# Minibinder swaps against Protein MON2 homolog

The target is Protein MON2 homolog, from Obtectomera.

Target sequence: MSALSAMLSRVFESSKNLDNVALHHLIDALCKLSNEAMELAYSNREPSLFAVAKLLETGLANMHRIEVMWRPITNHLLEVCQHPHIRMREWGVEAITYLVQAAFQYHHNNPHLVTEVCMNYVI

Starting binder sequence: MARRRADRAEVLFLIVRLFELLADDFDGISDADREVFADIAIDFIDNGGLDDDGSEELAEIAERFLSRR

This is the structural model for those sequences.
């Protein structure tokens, strides 16, 4: 793993230490970058995977406060899944799949915390 | 005390934008600037914000990164 990748993992894993307001700002920033990537993909420029990957990592790091982050992250990832560029759709599907699987695993260990969010997406 | 957490939304956006540039193999940035940026990003995460000195340093790095595109 490169030094850059190690640094990125450290920063986004540590997002669990941010207060709720700062976490929302981080998610909003990543969604803005993801929207830019989707607009580039409309013009046949190769889109960056960065923002989608980091939204997933942020969601995975913050399962303990799923109600804070779930809707902003999953609503955006579902939008990515509908993009006409095949690479964007593949990344969106992989990201939302991992995120939902992690939420089910967290629900198994903390059933009352995750139930309403998981039910909304499973049903 | 001059320590502030103002404008955290804008600081976080700059941080993630610069990380996106680095991840996309943008090579117009010196190794020294990459290391300083990494330290600023970690400091933000550890402290929940940047003080005036950190915010100014981030802005200076951002100008160099973005002007070289």
């Amino acid at each position: 793993m490169s030094a850059l990748s190690a640094m990125l993992s450290r920063v986004f894993e540590s997002s669990k230490n941010l207060d709720n307001v700062a976490l929302h700002h981080l998610i909003d920033a990543l969604c803005k970058l993801s929207n830019e990537a989707m607009e580039l993909a409309y013009s046949n420029r190769e889109p960056s995977l960065f923002a989608v990957a980091k939204l997933l990592e942020t969601g995975l790091a913050n399962m303990h406060r799923i109600e804070v982050m779930w809707r902003p992250i999953t609503n955006h990832l579902l939008e990515v899944c509908q993009h006409p560029h095949i690479r964007m759709r593949e990344w969106g599907v992989e990201a939302i799949t991992y995120l939902v699987q992690a939420a089910f695993q967290y629900h198994h260990n903390n059933p009352h915390l995750v139930t309403e969010v998981c039910m909304n997406y499973v049903i | 005390m001059a320590r502030r957490r103002a404008d955290r939304a804008e600081v976080l956006f700059l941080i993630v934008r610069l990380f996106e540039l680095l991840a996309d193999d943008f090579d117009g940035i010196s190794d020294a600037d990459r290391e300083v940026f990494a330290d600023i990003a970690i400091d933000f995460i550890d402290n929940g914000g940047l003080d005036d000195d950190g915010s100014e340093e981030l802005a200076e790095i951002a100008e160099r990164f973005l002007s070289r595109r």

Every structure and binding outcome here is a computed prediction, and none is measured in an assay.

1. Swapping F13V and L22W into the binder's first helix yields a mutant predicted to grip the target far less firmly than the starting design, my baseline. In the baseline, binder F13 lies against target A29, K32 and L33, and binder L22 rests on target L4. The mutant cannot be placed reliably on the target, so it has no contacts to compare. Valine may leave a gap or tryptophan may be too bulky, but I cannot separate the two. I keep neither.

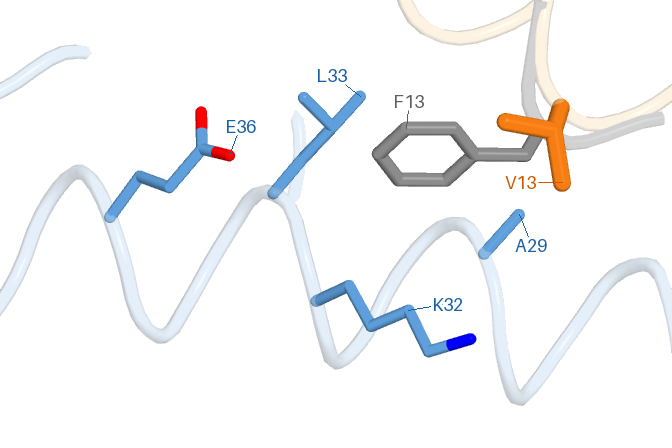
F13V beside target A29, K32, L33 and E36, with the old side chain in gray, the new one in orange and target residues in blue. The close-ups each come from a single predicted structure, whose polar contacts are dashed; a bond that most other predictions lack is treated as absent in the text.

2. The V36A mutant is predicted to bind more strongly than the baseline. Position 36 is in the binder's second helix, where neither valine nor alanine holds a lasting contact with the target. Elsewhere, binder loop residue F26 settles against target L4 as binder L22 eases away from it. The effect may be indirect, and the contacts do not explain it. V36A enters the baseline.

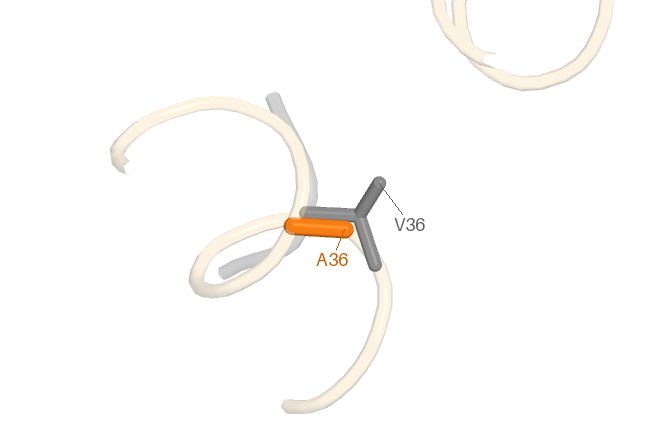
V36A, with no target residue near enough to draw.

3. I'd call R8S a predicted loser for binding the target. R8, in the binder's first helix, forms a salt bridge with target D19, while the short, uncharged serine finds no steady partner. Binder A41 and I42 pick up target V11, and binder D46 hydrogen bonds to target N17, but these gains apparently do not repay the lost charge pair. R8 stays.

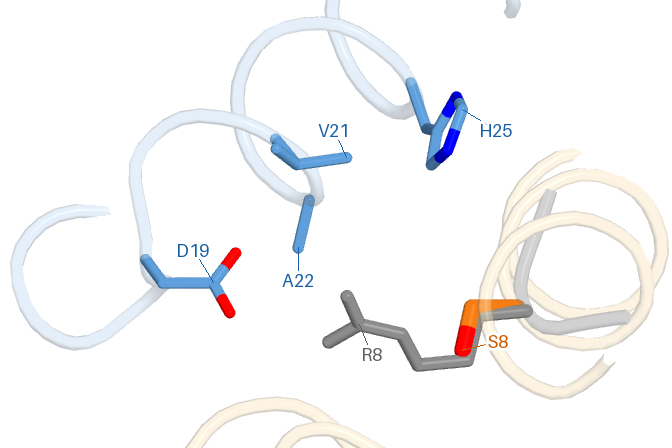
R8S near target D19, V21, A22 and H25.

4. R8V yields a binder expected to grip the target far less firmly than the baseline, and its position on the target becomes uncertain. Like serine, valine cannot pair with the negative charge of target D19, which suggests that the salt bridge matters. Its branching next to the backbone also suits helices poorly and might add to the cost. I keep R8.

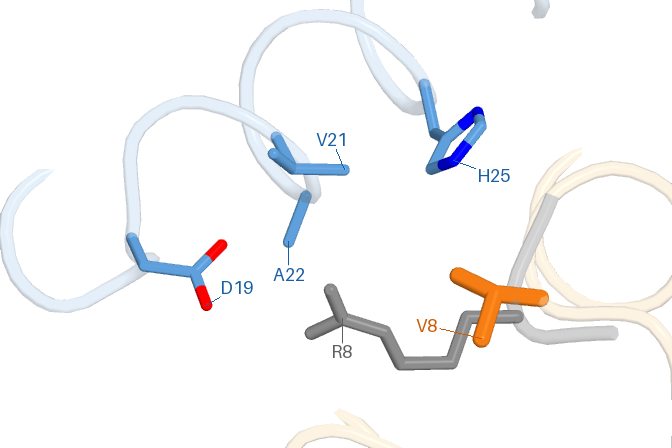
R8V near target D19, V21, A22 and H25.

5. The mutant with L22W and F37R is computed to bind much less strongly. In the baseline, binder L22 only grazes target L4 and M7, and F37 on the binder's second helix grazes the same methionine. No dependable complex emerges after the swaps. Both mutants carrying L22W fare this way, so I suspect the large ring, although it comes with a second swap each time. An arginine beside nonpolar target M7 could also be costly. The baseline stands.

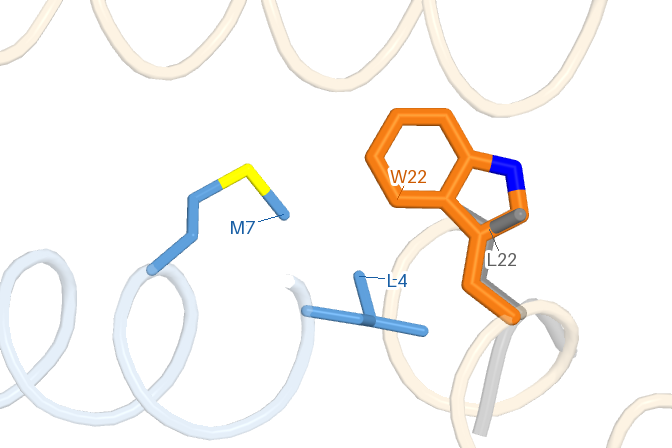
L22W beside target L4 and M7.

6. I'd call R34E with I42V, both in the binder's second helix, a loser for predicted binding. Binder I42 leans on target R10, which the shorter valine scarcely reaches. Binder R34 skims target M7, and its glutamate replacement skims target L4 as well. Target L4 also trades binder F26 for binder F19 and L22. Either the thinner packing at position 42 or the charge reversal at 34 could be responsible. I drop both swaps.

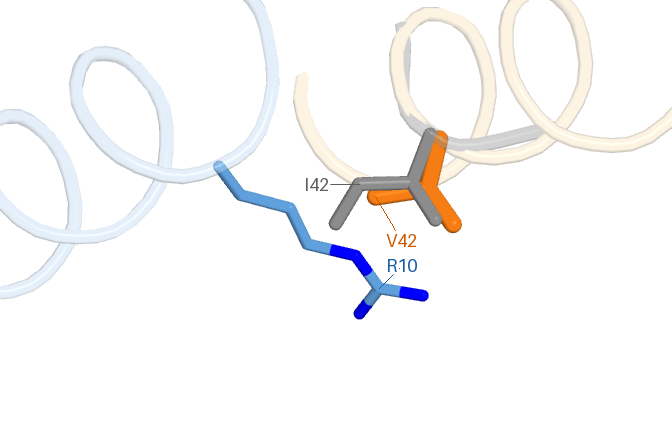
I42V beside target R10.

7. E20M with I42W yields a binder modelled to hold the target far less firmly than the baseline. Methionine keeps binder E20's contacts with target L33 and F50 and removes a negative charge close to target E36. Tryptophan keeps I42's contact with target R10 and adds target S14, while binder L22 returns to target L4. These contacts look favorable and do not explain the large loss. Tryptophan may be too big for the site, but that is a guess. Neither swap carries forward.

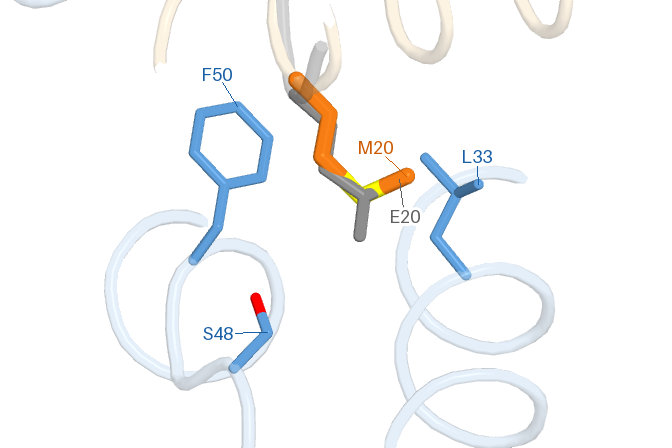
E20M beside target L33, S48 and F50.

8. The A23S mutant is predicted to bind about as strongly as the baseline. A23, in the binder's first helix, sits against target F50. Serine makes only light contact with target L4, L8 and F50, and binder L22 regains target L4. This nonpolar patch seems to tolerate a hydroxyl on a small side chain. With no clear gain, the baseline keeps alanine.

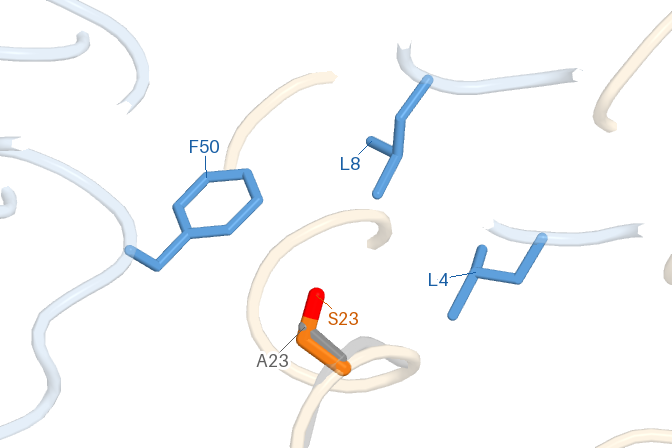
A23S beside target L4, L8 and F50.

9. I'd call F19V with D27Y a predicted loser for binding. F19, in the binder's first helix, reaches into a hydrophobic cluster of target M7, L8, V11 and F50. Valine keeps target L8 and F50 and gains F12, but gives up M7 and V11. Binder loop position 27 has no lasting target contact as either residue. Binder F26 also leaves target L4, and binder E20 no longer sits near the like charge of target E36. Valine may underfill the cluster, though D27Y could share the blame. The baseline is unchanged.

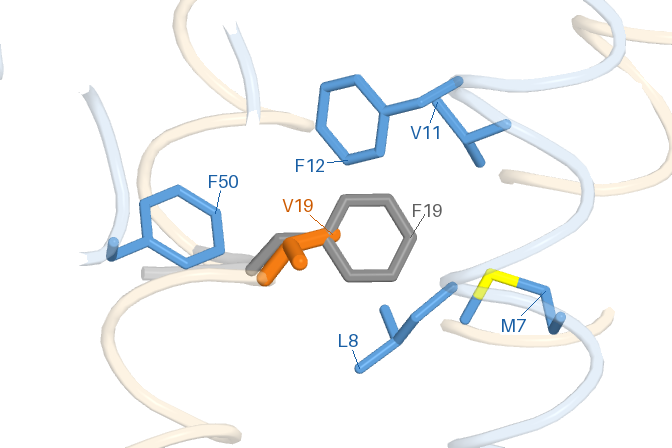
F19V among target M7, L8, V11, F12 and F50.

10. F19L with I42F yields a binder predicted to grip the target more firmly than the baseline. Leucine at binder position 19 retains target M7, L8 and F50 and exchanges V11 for F12. At binder position 42, isoleucine meets only target R10, whereas phenylalanine spreads across target M7, R10 and V11. The ring thus covers the valine that position 19 gives up, so the swaps may complement each other, and I credit neither alone. Both join the baseline.

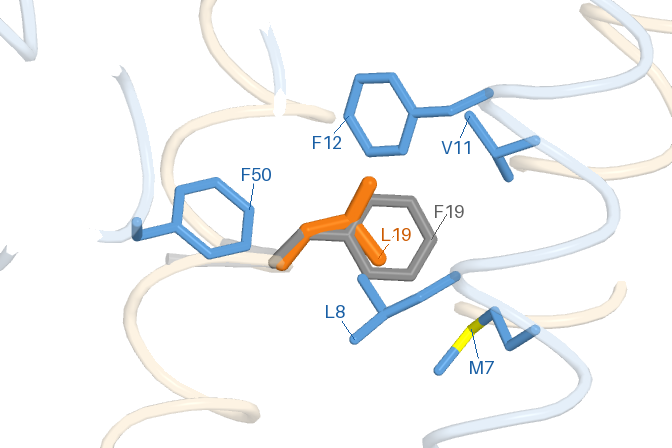
F19L among target M7, L8, V11, F12 and F50.

11. The mutant with A23L and F42L is expected to bind much less strongly. Leucine at binder position 23 extends alanine's contact with target F50 to target L4 and L8. Leucine at 42 keeps target R10 and V11 but loses the ring's contact with target M7. A larger residue at 23 might prop the helices apart despite touching more of the target, or the missing ring might be the cost. I discard both.

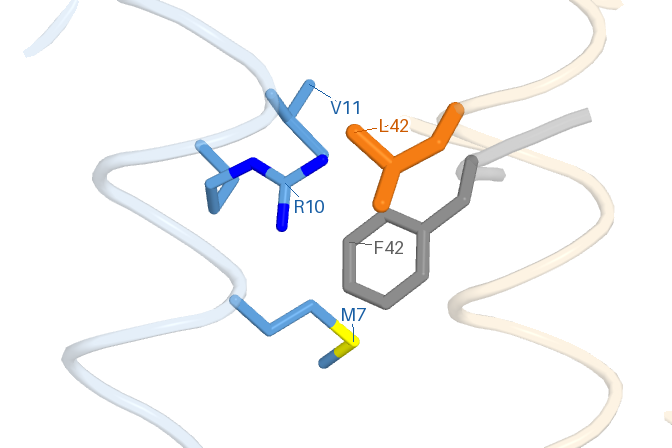
F42L beside target M7, R10 and V11.

12. I'd call F13E with A23S a winner for predicted binding. Binder F13 covers target A29, K32 and L33, while glutamate lies along K32 and forms a salt bridge with it. Binder S23 rests on target F50 as alanine does. Binder L22 also gains target L4, binder A41 gains target V11, and binder D24 hydrogen bonds to target S48. Since A23S alone is about neutral on an earlier baseline, the new charge pair is the likelier cause. Both swaps carry forward.

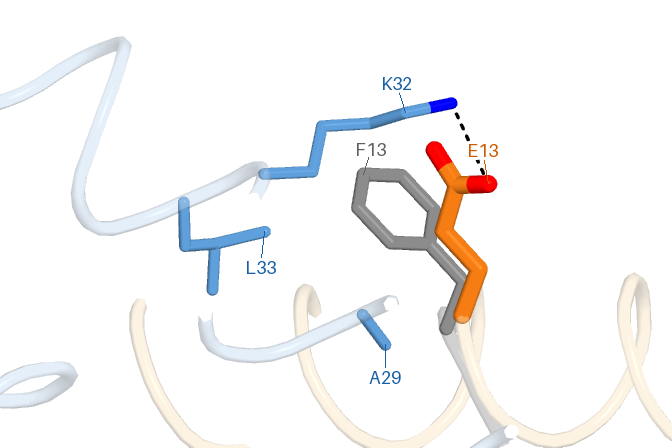
F13E beside target A29, K32 and L33.

13. E20G with R34I yields a binder computed to grip less firmly than the baseline. Binder E20 lies across target L33 and F50, and glycine retains only a faint contact with F50. Binder R34 has no stable partner here, while isoleucine brushes target M1 and M7. Binder E13 gains target A29 and binder L19 and F37 gain target M7, but binder A41 loses target V11. Glycine may cost both packing and helix stability, although R34I clouds that reading. I keep neither.

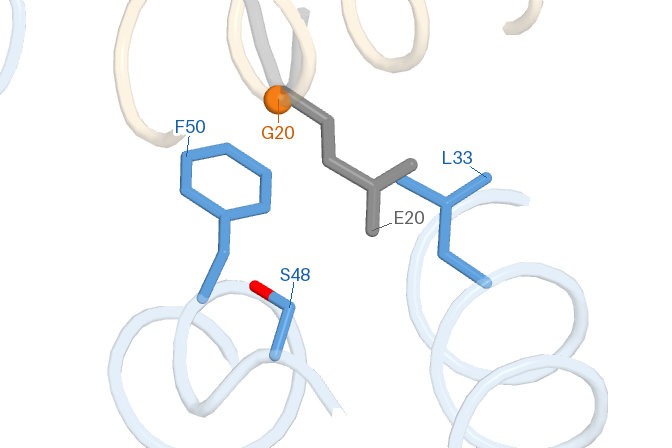
E20G beside target L33, S48 and F50.

14. The E35D mutant is predicted to bind less strongly. Neither acid at this position in the binder's second helix engages the target steadily. Elsewhere, binder D24 loses its hydrogen bond to target S48 and binder A41 leaves target V11, while binder L19 and F37 meet target M7 and binder D46 forms a salt bridge with target R10. Aspartate favors helices less than glutamate, so the loss may come through the binder's own structure. E35 stays.

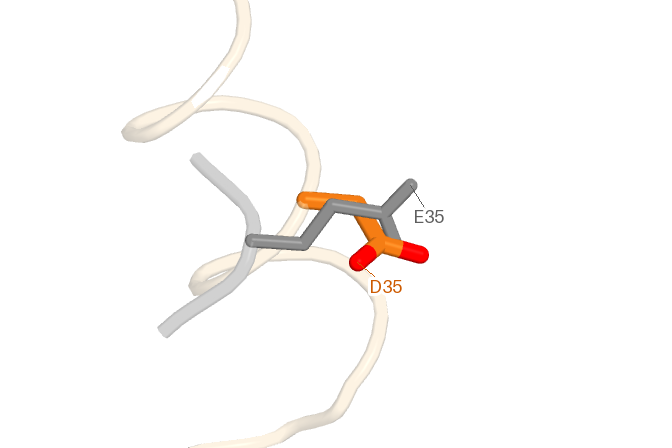
E35D, with no target residue near enough to draw.

15. I'd call the reversion E13F a predicted loser for binding. The ring again covers target A29, K32 and L33, but the salt bridge to K32 is gone. Binder R17, D24 and A41 also lose their contacts with target L33, S48 and V11, respectively. Because binder S23 remains, this mutant isolates position 13, where pairing with the lysine appears to be worth more than broader nonpolar coverage. The baseline keeps E13.

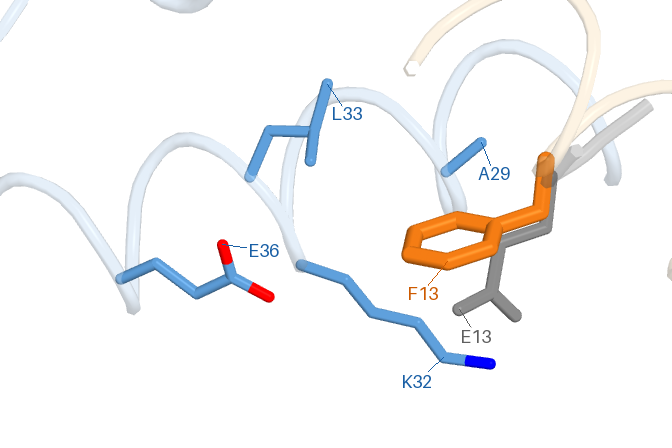
E13F beside target A29, K32, L33 and E36.

16. L22I with F26P yields a binder expected to grip about as firmly as the baseline. Binder L22 rests on target L4 and binder F26 on target M1 and L4, whereas both replacements merely graze L4. Binder E13 shifts its packing from target K32 to A29, and binder L19 and F37 gain target M7. Binder D24 and A41 release target S48 and V11. Either close contact with the target's first few residues matters little, or the gains offset the losses. The baseline stands.

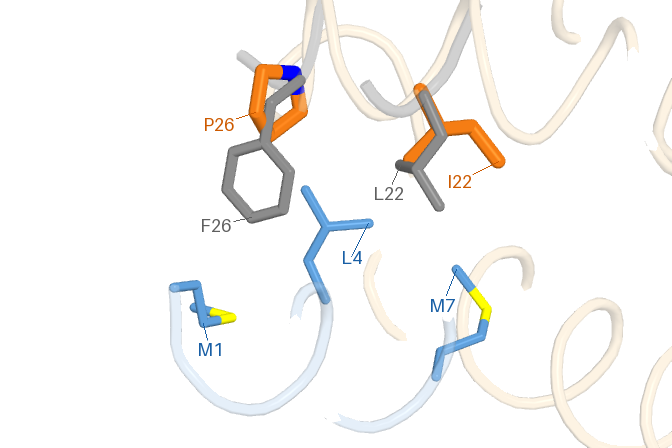
F26P and L22I beside target M1, L4 and M7.

17. The mutant with E20G and A38V is modelled to bind about as strongly as the baseline. Glycine again gives up target L33 and only skims target F50. On the binder's second helix, valine at 38 meets target M7 as alanine does, while binder F42 loses that methionine. Compared with mutant 13, either A38V compensates for glycine or R34I accounts for much of that earlier loss. Neither swap is kept.

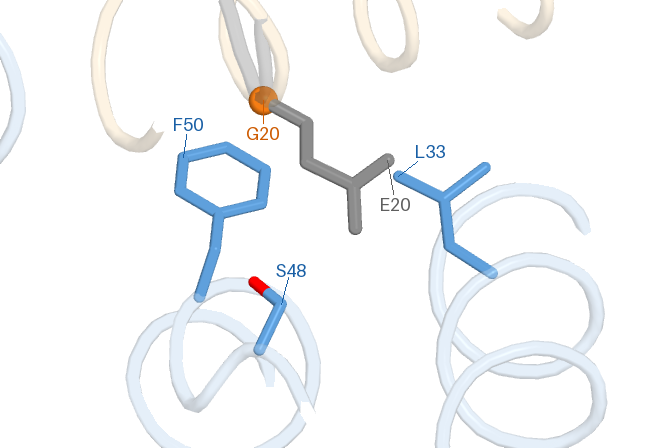
E20G beside target L33, S48 and F50.

The best design is mutant 12, which carries F13E, F19L, A23S, V36A and I42F. It is predicted to bind far more strongly than the start, and its interface is modelled with confidence.

Final binder sequence: MARRRADRAEVLELIVRLLELLSDDFDGISDADREAFADIAFDFIDNGGLDDDGSEELAEIAERFLSRR

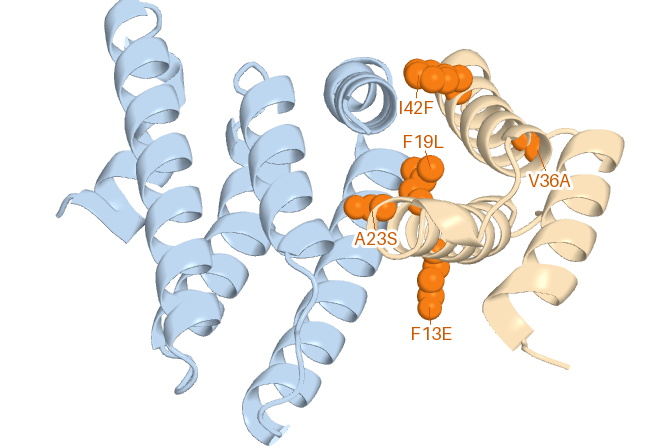
The whole final complex, with the target in pale blue, the binder in pale orange and the side chains that differ from the start as orange spheres.

The predictions favor a binder with a hydrophobic face flanked by matched charges. On the first helix, binder L12 covers target A22, H25 and L26, binder V16 covers target A29, L30 and L33, and binder L19 meets target L8, F12 and F50. On the second, binder F42 spans target M7, R10 and V11, supported by binder A38, A41, F44 and I45. Leucine at 19 and phenylalanine at 42 are favored as a pair. The clearest single preferences are arginine at binder position 8, facing target D19, and glutamate at 13, facing target K32. Binder R17 pairs with target E36 and binder D24 hydrogen bonds to target S48, though no swap tests either.

The predictions also favor a small residue at binder position 23 and, away from direct contact, glutamate at 35 and alanine at 36. They argue against removing the charge at 8 or 13. Less certainly, since these swaps come only in pairs, they argue against tryptophan at 22 or 42, smaller aliphatic residues at 42, valine at 19 and leucine at 23. Touching more of this target does not by itself improve predicted binding.